# Side-chain swaps in a minibinder against a DUF6285 domain-containing protein

The starting design was a 64-residue, largely helical minibinder that could not be placed with confidence on its target, a DUF6285 domain-containing protein. Nothing here was made or tested in a laboratory, so all structures and outcomes are computed predictions.

Target sequence: MQDRPDIAELLEAVAAFLREQVVPATEGQVAFHARVAANTLDIVRREVQLGPVAQSNELARLHALLGPGAPSDLSEANRLLCARMAEGALDPATPGLLDHLRQTTRDKLAVDQPGYAAGTKKKED

Starting binder: MENIEEIFDEKFLSAIKNMLKEFIEAGNYSAAEKLEEIIASLLPKEQREVFSKWFEKQFEALKQ

Computed backbone of the complex, before any changes:
């Protein structure tokens, strides 16, 4: 349950300060580390904004794959998924399995590197 | 654990490689790296290095 919408705004404000004031006013290692810090704050902001919905959707997909009695804890559900894949009880033809793995990958990427999450931006070096 | 086939059977290894290939062909190398992280996080700690080494081999081969 999330009731702190101002956390994302605070993170955005500090990242903007670093980029707009600190980076231009500094150079060398200080400017580099300020840019890295701003990028890290954006990752944390996106985790706050996107993470809860992505985790809820991941669990729903896991329950569809694992069937009745699937664990309600996300970590336990993922361990069961892995065990069934390793035993061959779920295989690549299982409806939704590969798409679940693809979607989980995209969701995690949207937090870490959103320019690459949908494949709509050119790669950066 | 020294053999990737003790972790996943050949059908799953091929499916993982095909998903990796899909991301590489789309030019989305960051998604390819994230796919490795997702699958490795499902594994017991002792299996992760074996999987990661196998995955890196496939990734490097497909990037060329």
């Amino acid at each position: 349950m999330q009731d702190r919408p101002d956390i994302a705004e605070l993170l955005e404000a500090v990242a903007a300060f670093l980029r707009e004031q600190v980076v231009p006013a500094t150079e060398g290692q200080v400017a580099f580390h300020a840019r890295v810090a701003a990028n890290t704050l954006d990752i944390v902001r996106r985790e706050v904004q996107l993470g809860p919905v992505a985790q809820s959707n991941e669990l729903a997909r896991l329950h569809a794959l694992l069937g009745p009695g699937a664990p309600s804890d996300l970590s336990e559900a993922n361990r069961l998924l892995c065990a069934r894949m390793a035993e061959g009880a779920l295989d690549p033809a299982t409806p939704g399995l590969l798409d679940h793995l693809r979607q989980t990958t995209r969701d995690k990427l949207a937090v870490d590197q959103p320019g690459y999450a949908a494949g709509t931006k050119k790669k950066e070096d | 654990m020294e053999n990737i086939e003790e972790i996943f059977d050949e059908k799953f290894l091929s499916a993982i490689k095909n998903m990796l290939k899909e991301f590489i062909e789309a030019g989305n190398y960051s998604a390819a790296e994230k796919l490795e992280e997702i699958i490795a996080s499902l594994l017991p700690k002792e299996q992760r290095e074996v999987f990661s080494k196998w995955f890196e081999k496939q990734f490097e081969a497909l990037k060329q």

Each variant was compared with the incumbent, the best design up to that point. All swaps were in the binder.

## 1. Positions 12, 29 and 43

Phe12→Leu, Tyr29→Thr and Leu43→Tyr were flagged for a predicted affinity loss. The swaps lay in helix 1, helix 2 and a loop, respectively. Neither design docked reliably, so contacts offered no explanation, and the starting design remained the incumbent.

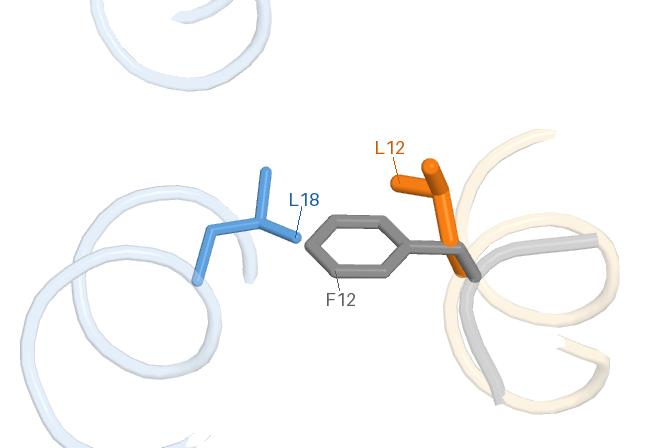
Phe12→Leu beside target Leu18, with the old binder laid onto the new pose; in close-ups, old side chains are gray, new ones orange and target residues blue. In every panel, a dashed line is a polar contact in that particular model; the discussion ignores those that don't recur across predictions.

## 2. Positions 12, 15 and 43

The Phe12→Tyr, Ala15→Gly and Leu43→Phe variant showed poorer predicted binding. Its placement was again uncertain. Glycine may have loosened helix 1, but its effect could not be separated from the aromatic swaps, and none was kept.

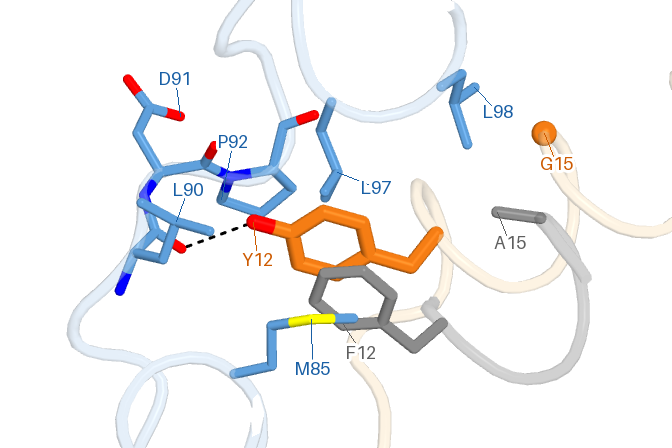
Phe12→Tyr and Ala15→Gly with target Met85, Leu90, Pro92 and Leu97.

## 3. Positions 22 and 38

In this binder, Glu22→Tyr with Ile38→Thr reduced predicted binding. The pair removed a negative charge from helix 1 and hydrophobic bulk from helix 2. No dependable pose showed which mattered, and both were dropped.

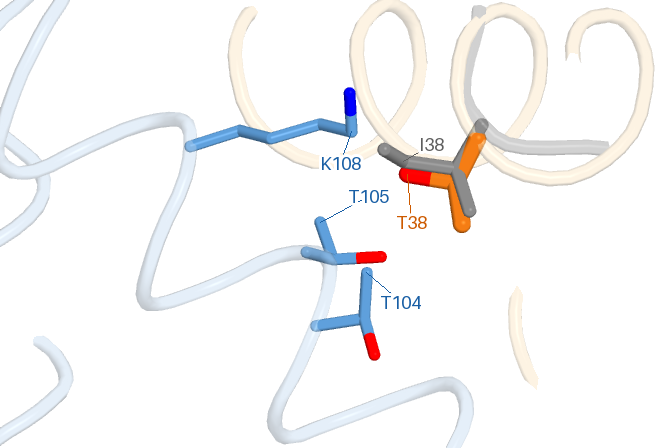
Ile38→Thr with target Thr104, Thr105 and Lys108.

## 4. Positions 19 and 35

Applied together, Met19→Trp and Leu35→Lys were predicted to be detrimental to binding. A rigid ring in helix 1 or a new charge in helix 2 could have disturbed the fold, but the docking stayed unresolved. The incumbent stood.

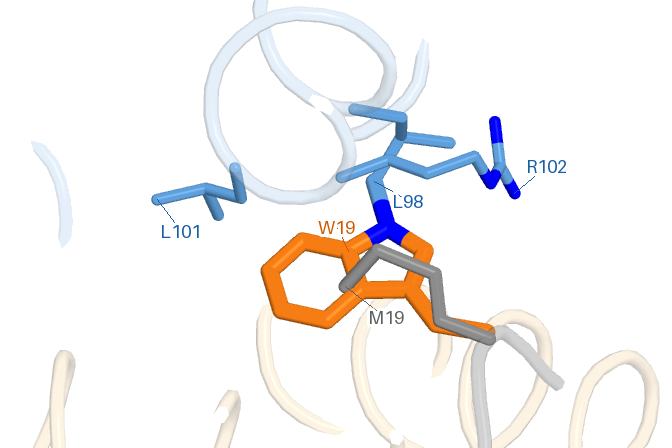
Met19→Trp with target Leu98, Leu101 and Arg102.

## 5. Positions 12, 19 and 22

Introduced into helix 1, Phe12→Trp, Met19→Glu and Glu22→Asp left predicted affinity roughly conserved. Trp12 lay against target Met85, Leu90, Asp91, Pro92 and Leu97, hydrogen-bonding to the backbone of Met85 and Leu90. Glu19 formed a salt bridge with target Arg102, while Asp22 found no lasting partner. These contacts brought no clear gain, and the variant was set aside.

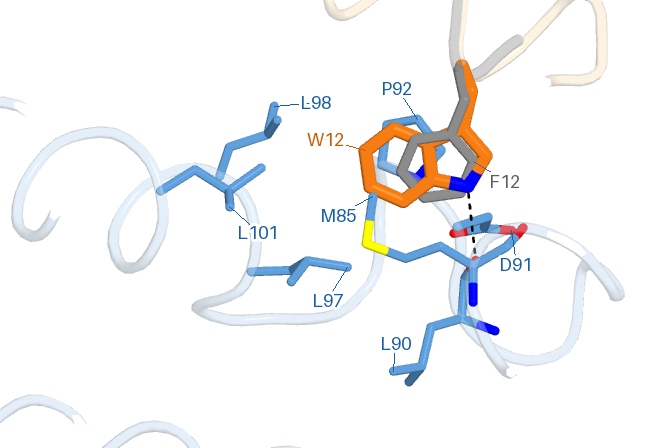
Phe12→Trp with target Met85, Leu90, Asp91, Pro92 and Leu97.

## 6. Positions 18, 26 and 28

Predicted binding after Asn18→Thr, Ala26→Gln and Asn28→Asp was better than that of the incumbent, and the complex now had a defined pose. Gln26, late in helix 1, hydrogen-bonded to target Arg106, which an alanine side chain cannot do. Asp28, in the adjoining loop, grazed target Leu109 and Tyr116, and Thr18 made no persistent contact. The hydrogen bond was a plausible contributor, though no swap was isolated. All three were carried forward.

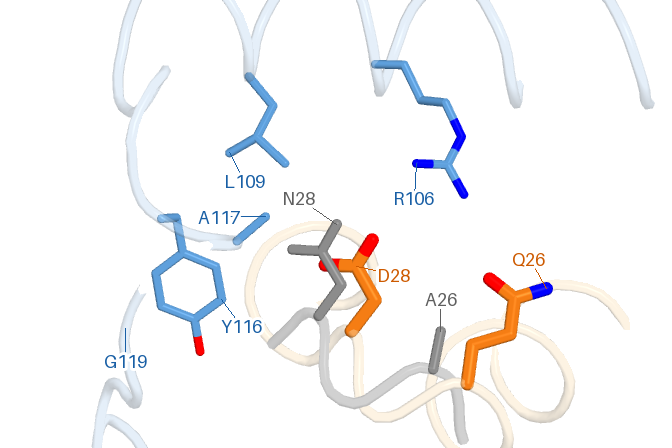
Asn28→Asp and Ala26→Gln with target Arg106, Leu109 and Tyr116.

## 7. Position 15

Ala15→Ile was flagged for a large predicted affinity gain. In helix 1, alanine had touched target Pro92 and Leu98; isoleucine nestled among Met85, Leu90, Asp91, Pro92 and Leu97. Its branched side chain probably filled this mostly hydrophobic pocket more completely.

Nearby, binder Asp9 gained contact with target Glu87 and Gly88, and binder Lys11 moved from target Pro92 to Gly88. Binder Phe8 and Phe12 lost contact with target Met85 and Leu90, respectively. This variant became the incumbent.

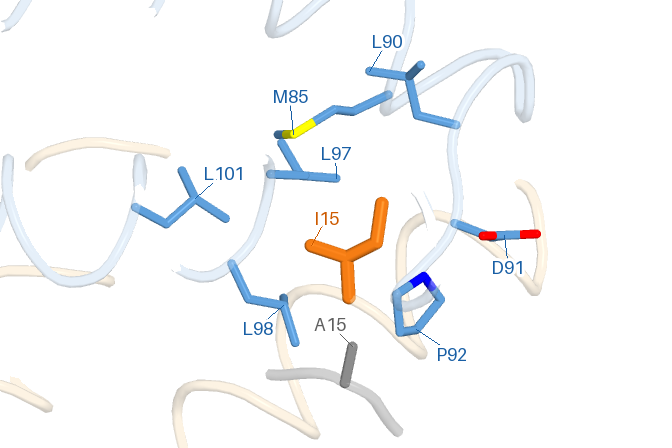
Ala15→Ile with target Met85, Leu90, Asp91, Pro92 and Leu97.

## 8. Positions 18, 22 and 27

The Thr18→Asn, Glu22→Gln and Gly27→Asn variant showed much poorer predicted binding and could no longer be placed. In helix 1, Glu22 had formed a salt bridge with target Arg102, which neutral glutamine cannot reproduce, and Thr18 had brushed target Pro92 and Leu98. Gly27 had no regular target partner but may have helped the loop turn. Any of the three could have contributed, and all were discarded.

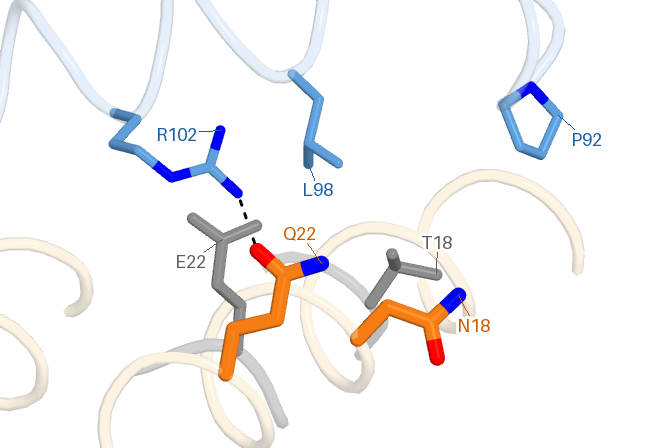
Glu22→Gln and Thr18→Asn with target Pro92, Leu98 and Arg102.

## 9. Positions 12 and 39

In this binder, Phe12→Gly with Ile39→Arg boosted predicted binding. Phe12 had rested on target Met85 and Ala86, whereas glycine only skimmed Met85 and Leu90. In helix 2, Arg39 leaned on target Met85, replacing isoleucine's faint contact with Cys82 and Met85. Binder Phe8 and Ile16 also reached target Met85, and Phe8 met Ala86. Removing the ring may have made room for these neighbors, although the swaps were not tested separately. Both were kept.

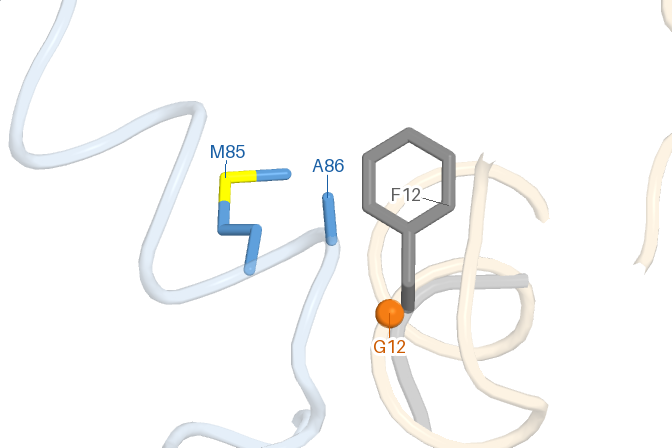
Phe12→Gly with target Met85 and Ala86.

## 10. Positions 9, 15 and 18

Applied together, Asp9→Leu, Ile15→Phe and Thr18→Phe were predicted to be strongly detrimental, leaving no reliable pose. Asp9, in the loop before helix 1, had lain against target Glu87 and Gly88 and shared a backbone hydrogen bond with Ala86. Ile15 had occupied the pocket, and Thr18 had contacted target Leu98. The two rings may have overcrowded this face, though the loop swap could also have mattered. The variant was dropped.

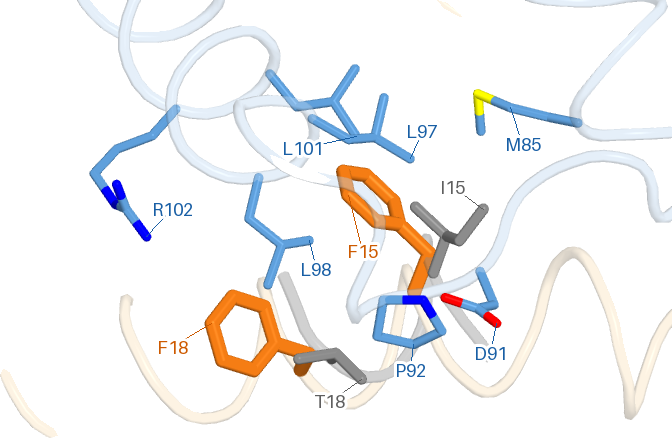
Ile15→Phe and Thr18→Phe with target Met85, Pro92, Leu97 and Leu98, the variant laid onto the earlier design's pose.

## 11. Positions 8, 38 and 42

Introduced together, Phe8→Met, Ile38→Trp and Leu42→Val compromised predicted affinity. Met8 retained target Ala86 but lost Met85. In helix 2, Trp38 gave up isoleucine's contacts with target Thr104 and Thr105, kept Lys108, reached Leu81, Cys82, Met85 and Leu101, and hydrogen-bonded to Asn78. Val42 exchanged target Asn78 for Arg79 while keeping Cys82.

Binder Arg39 gained a hydrogen bond to the backbone of target Cys82, but binder Lys11 lost its bond to target Gly88, and binder Phe23 left target Arg102. Gains along helix 2 may have come at the expense of helix 1. The incumbent stayed.

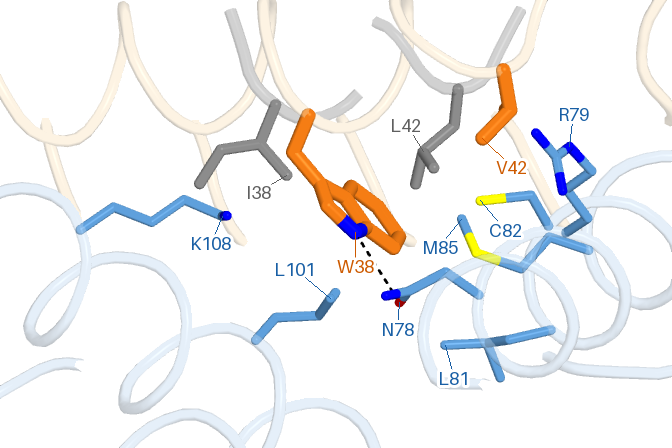
Ile38→Trp and Leu42→Val with target Asn78, Arg79, Cys82, Met85 and Lys108.

## 12. Position 30

Predicted binding after Ser30→Pro was on par with that of the incumbent. Proline, often tolerated near the start of a helix, sat more firmly against target Leu109 and Tyr116 than serine had. This contact early in helix 2 apparently added little, and serine was retained.

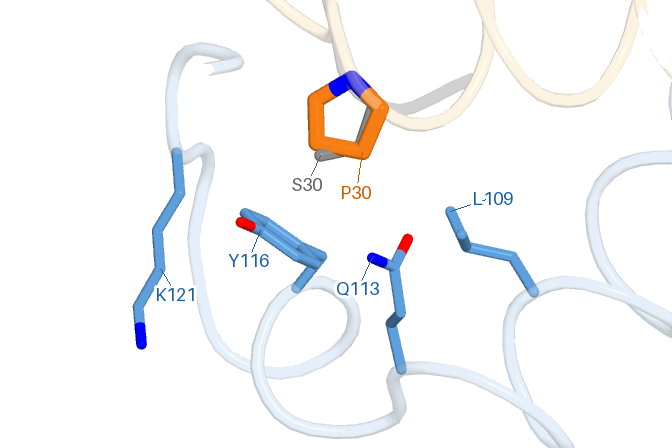
Ser30→Pro with target Leu109 and Tyr116.

## 13. Position 16

Ile16→Trp was flagged for a large predicted affinity loss. Both side chains touched target Met85 from helix 1, so the extra bulk found no new partner. Binder Lys34 also lost its packing against target Asp112. The contacts did not readily explain so large a drop; tryptophan may have strained the binder's own packing. Isoleucine stayed.

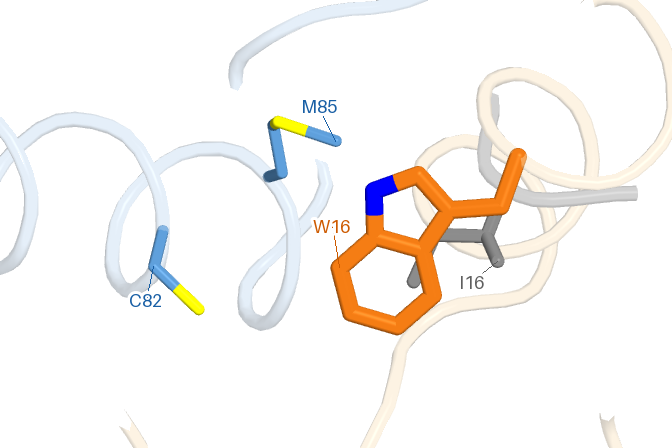
Ile16→Trp with target Cys82 and Met85.

## 14. Position 34

The Lys34→Asn variant showed much poorer predicted binding, and its placement became uncertain. From helix 2, lysine had stretched along target Thr105, Lys108 and Leu109 to form a salt bridge with Asp112. Short, neutral asparagine offers neither that reach nor that charge, which probably explained the loss. Lysine was retained.

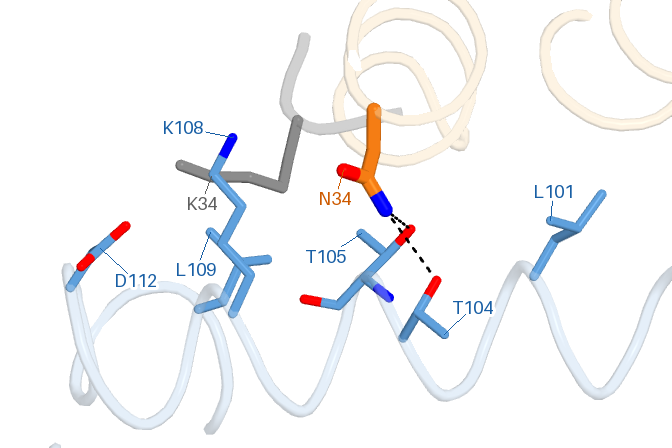
Lys34→Asn with target Thr105, Lys108, Leu109 and Asp112.

## 15. Positions 26 and 31

In this binder, Gln26→Arg with Ala31→Arg sharply reduced predicted binding and left no settled pose. Arg26 replaced the hydrogen-bond partner of target Arg106 with a like charge. Arg31 added bulk in helix 2, where alanine had just reached target Thr105 and Leu109. Repulsion, crowding or both may have been responsible, and neither swap was kept.

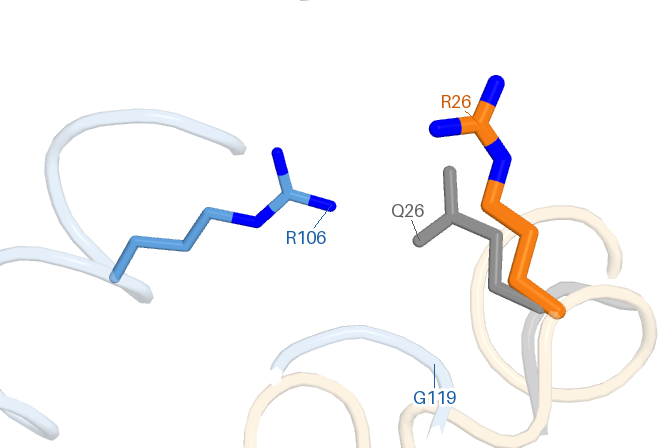
Gln26→Arg with target Arg106 and Gly119, the variant laid onto the earlier design's pose.

## 16. Positions 8, 16 and 35

Applied together, Phe8→Lys, Ile16→Thr and Leu35→Ile were predicted to be strongly detrimental, and the docking became unreliable. Phe8 and Ile16 had both covered target Met85, while Leu35 in helix 2 had only grazed target Thr105. More polar side chains probably suited the methionine poorly, though a change in the binder's own packing could not be excluded. The variant was discarded.

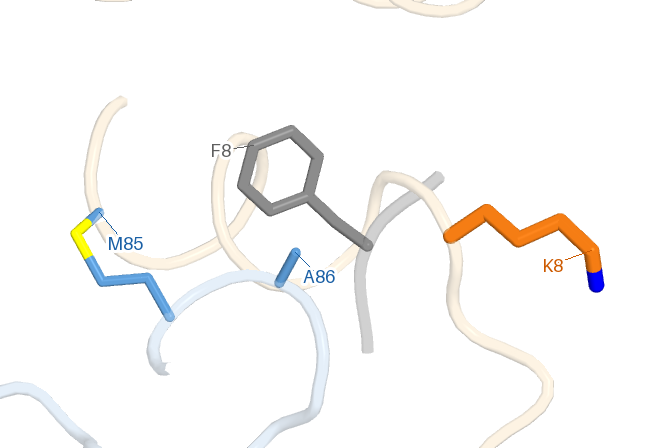
Phe8→Lys with target Met85 and Ala86, the variant laid onto the earlier design's pose.

## 17. Positions 19 and 23

Introduced into helix 1, Met19→Leu and Phe23→Tyr left predicted affinity about the same. Leu19 kept target Leu98 and Leu101 but lost Arg102, and Tyr23 met Arg102 and Thr105 more lightly than phenylalanine had. Binder Ile16 and Lys34 lost their packing against target Met85 and Asp112, respectively. New hydrogen bonds, from binder Asp28 to target Tyr116 and binder Ser30 to target Gln113, may have compensated. The incumbent was retained.

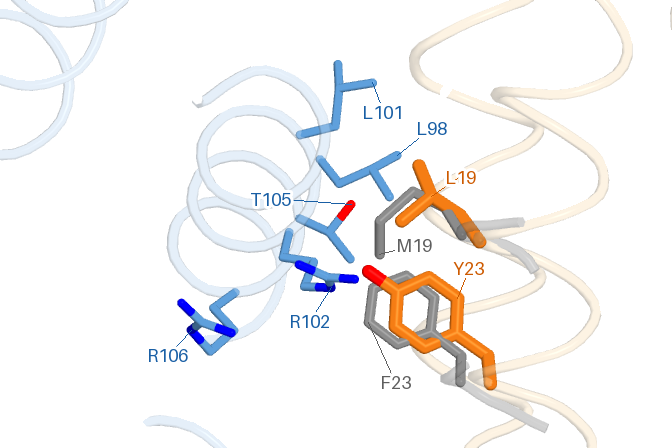
Met19→Leu and Phe23→Tyr with target Leu98, Leu101, Arg102 and Thr105.

## The best design and what the predictions favored

Variant 9 was the best overall, carrying Phe12→Gly, Ala15→Ile, Asn18→Thr, Ala26→Gln, Asn28→Asp and Ile39→Arg. It had a confidently modelled interface and far better predicted binding than the starting design.

Final binder: MENIEEIFDEKGLSIIKTMLKEFIEQGDYSAAEKLEEIRASLLPKEQREVFSKWFEKQFEALKQ

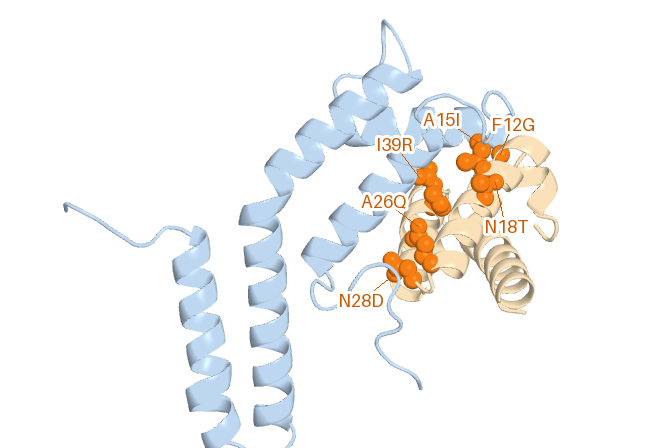
The final complex, with the target pale blue, the binder pale orange and side chains that differ from the start as orange spheres.

The predictions favored a hydrophobic anchor supported by complementary charges. The clearest single gain came from branched, medium-sized Ile15 in the target pocket lined by Met85, Leu90, Pro92 and Leu97. Binder Phe8, Ile16 and Arg39 surrounded target Met85, with glycine at position 12. Further nonpolar contact came from binder Met19 on target Leu98 and Leu101, Ile38 on target Thr104 and Thr105, and Leu42 on target Cys82.

Among polar positions, the evidence was strongest for a long, positive side chain at binder position 34, facing target Asp112. The favored design also offered acidic Glu22 to target Arg102 and neutral Gln26 to target Arg106, while binder Asp9 and Lys11 hydrogen-bonded to the target backbone at Ala86 and Gly88.

The predictions argued against tryptophan at binder position 16 and asparagine at 34. Less certainly, because these swaps came in groups, they disfavored large rings at 15, 18 and 38, polar residues at 8 and 16, loss of the charge at 22, and arginine at 26 or 31.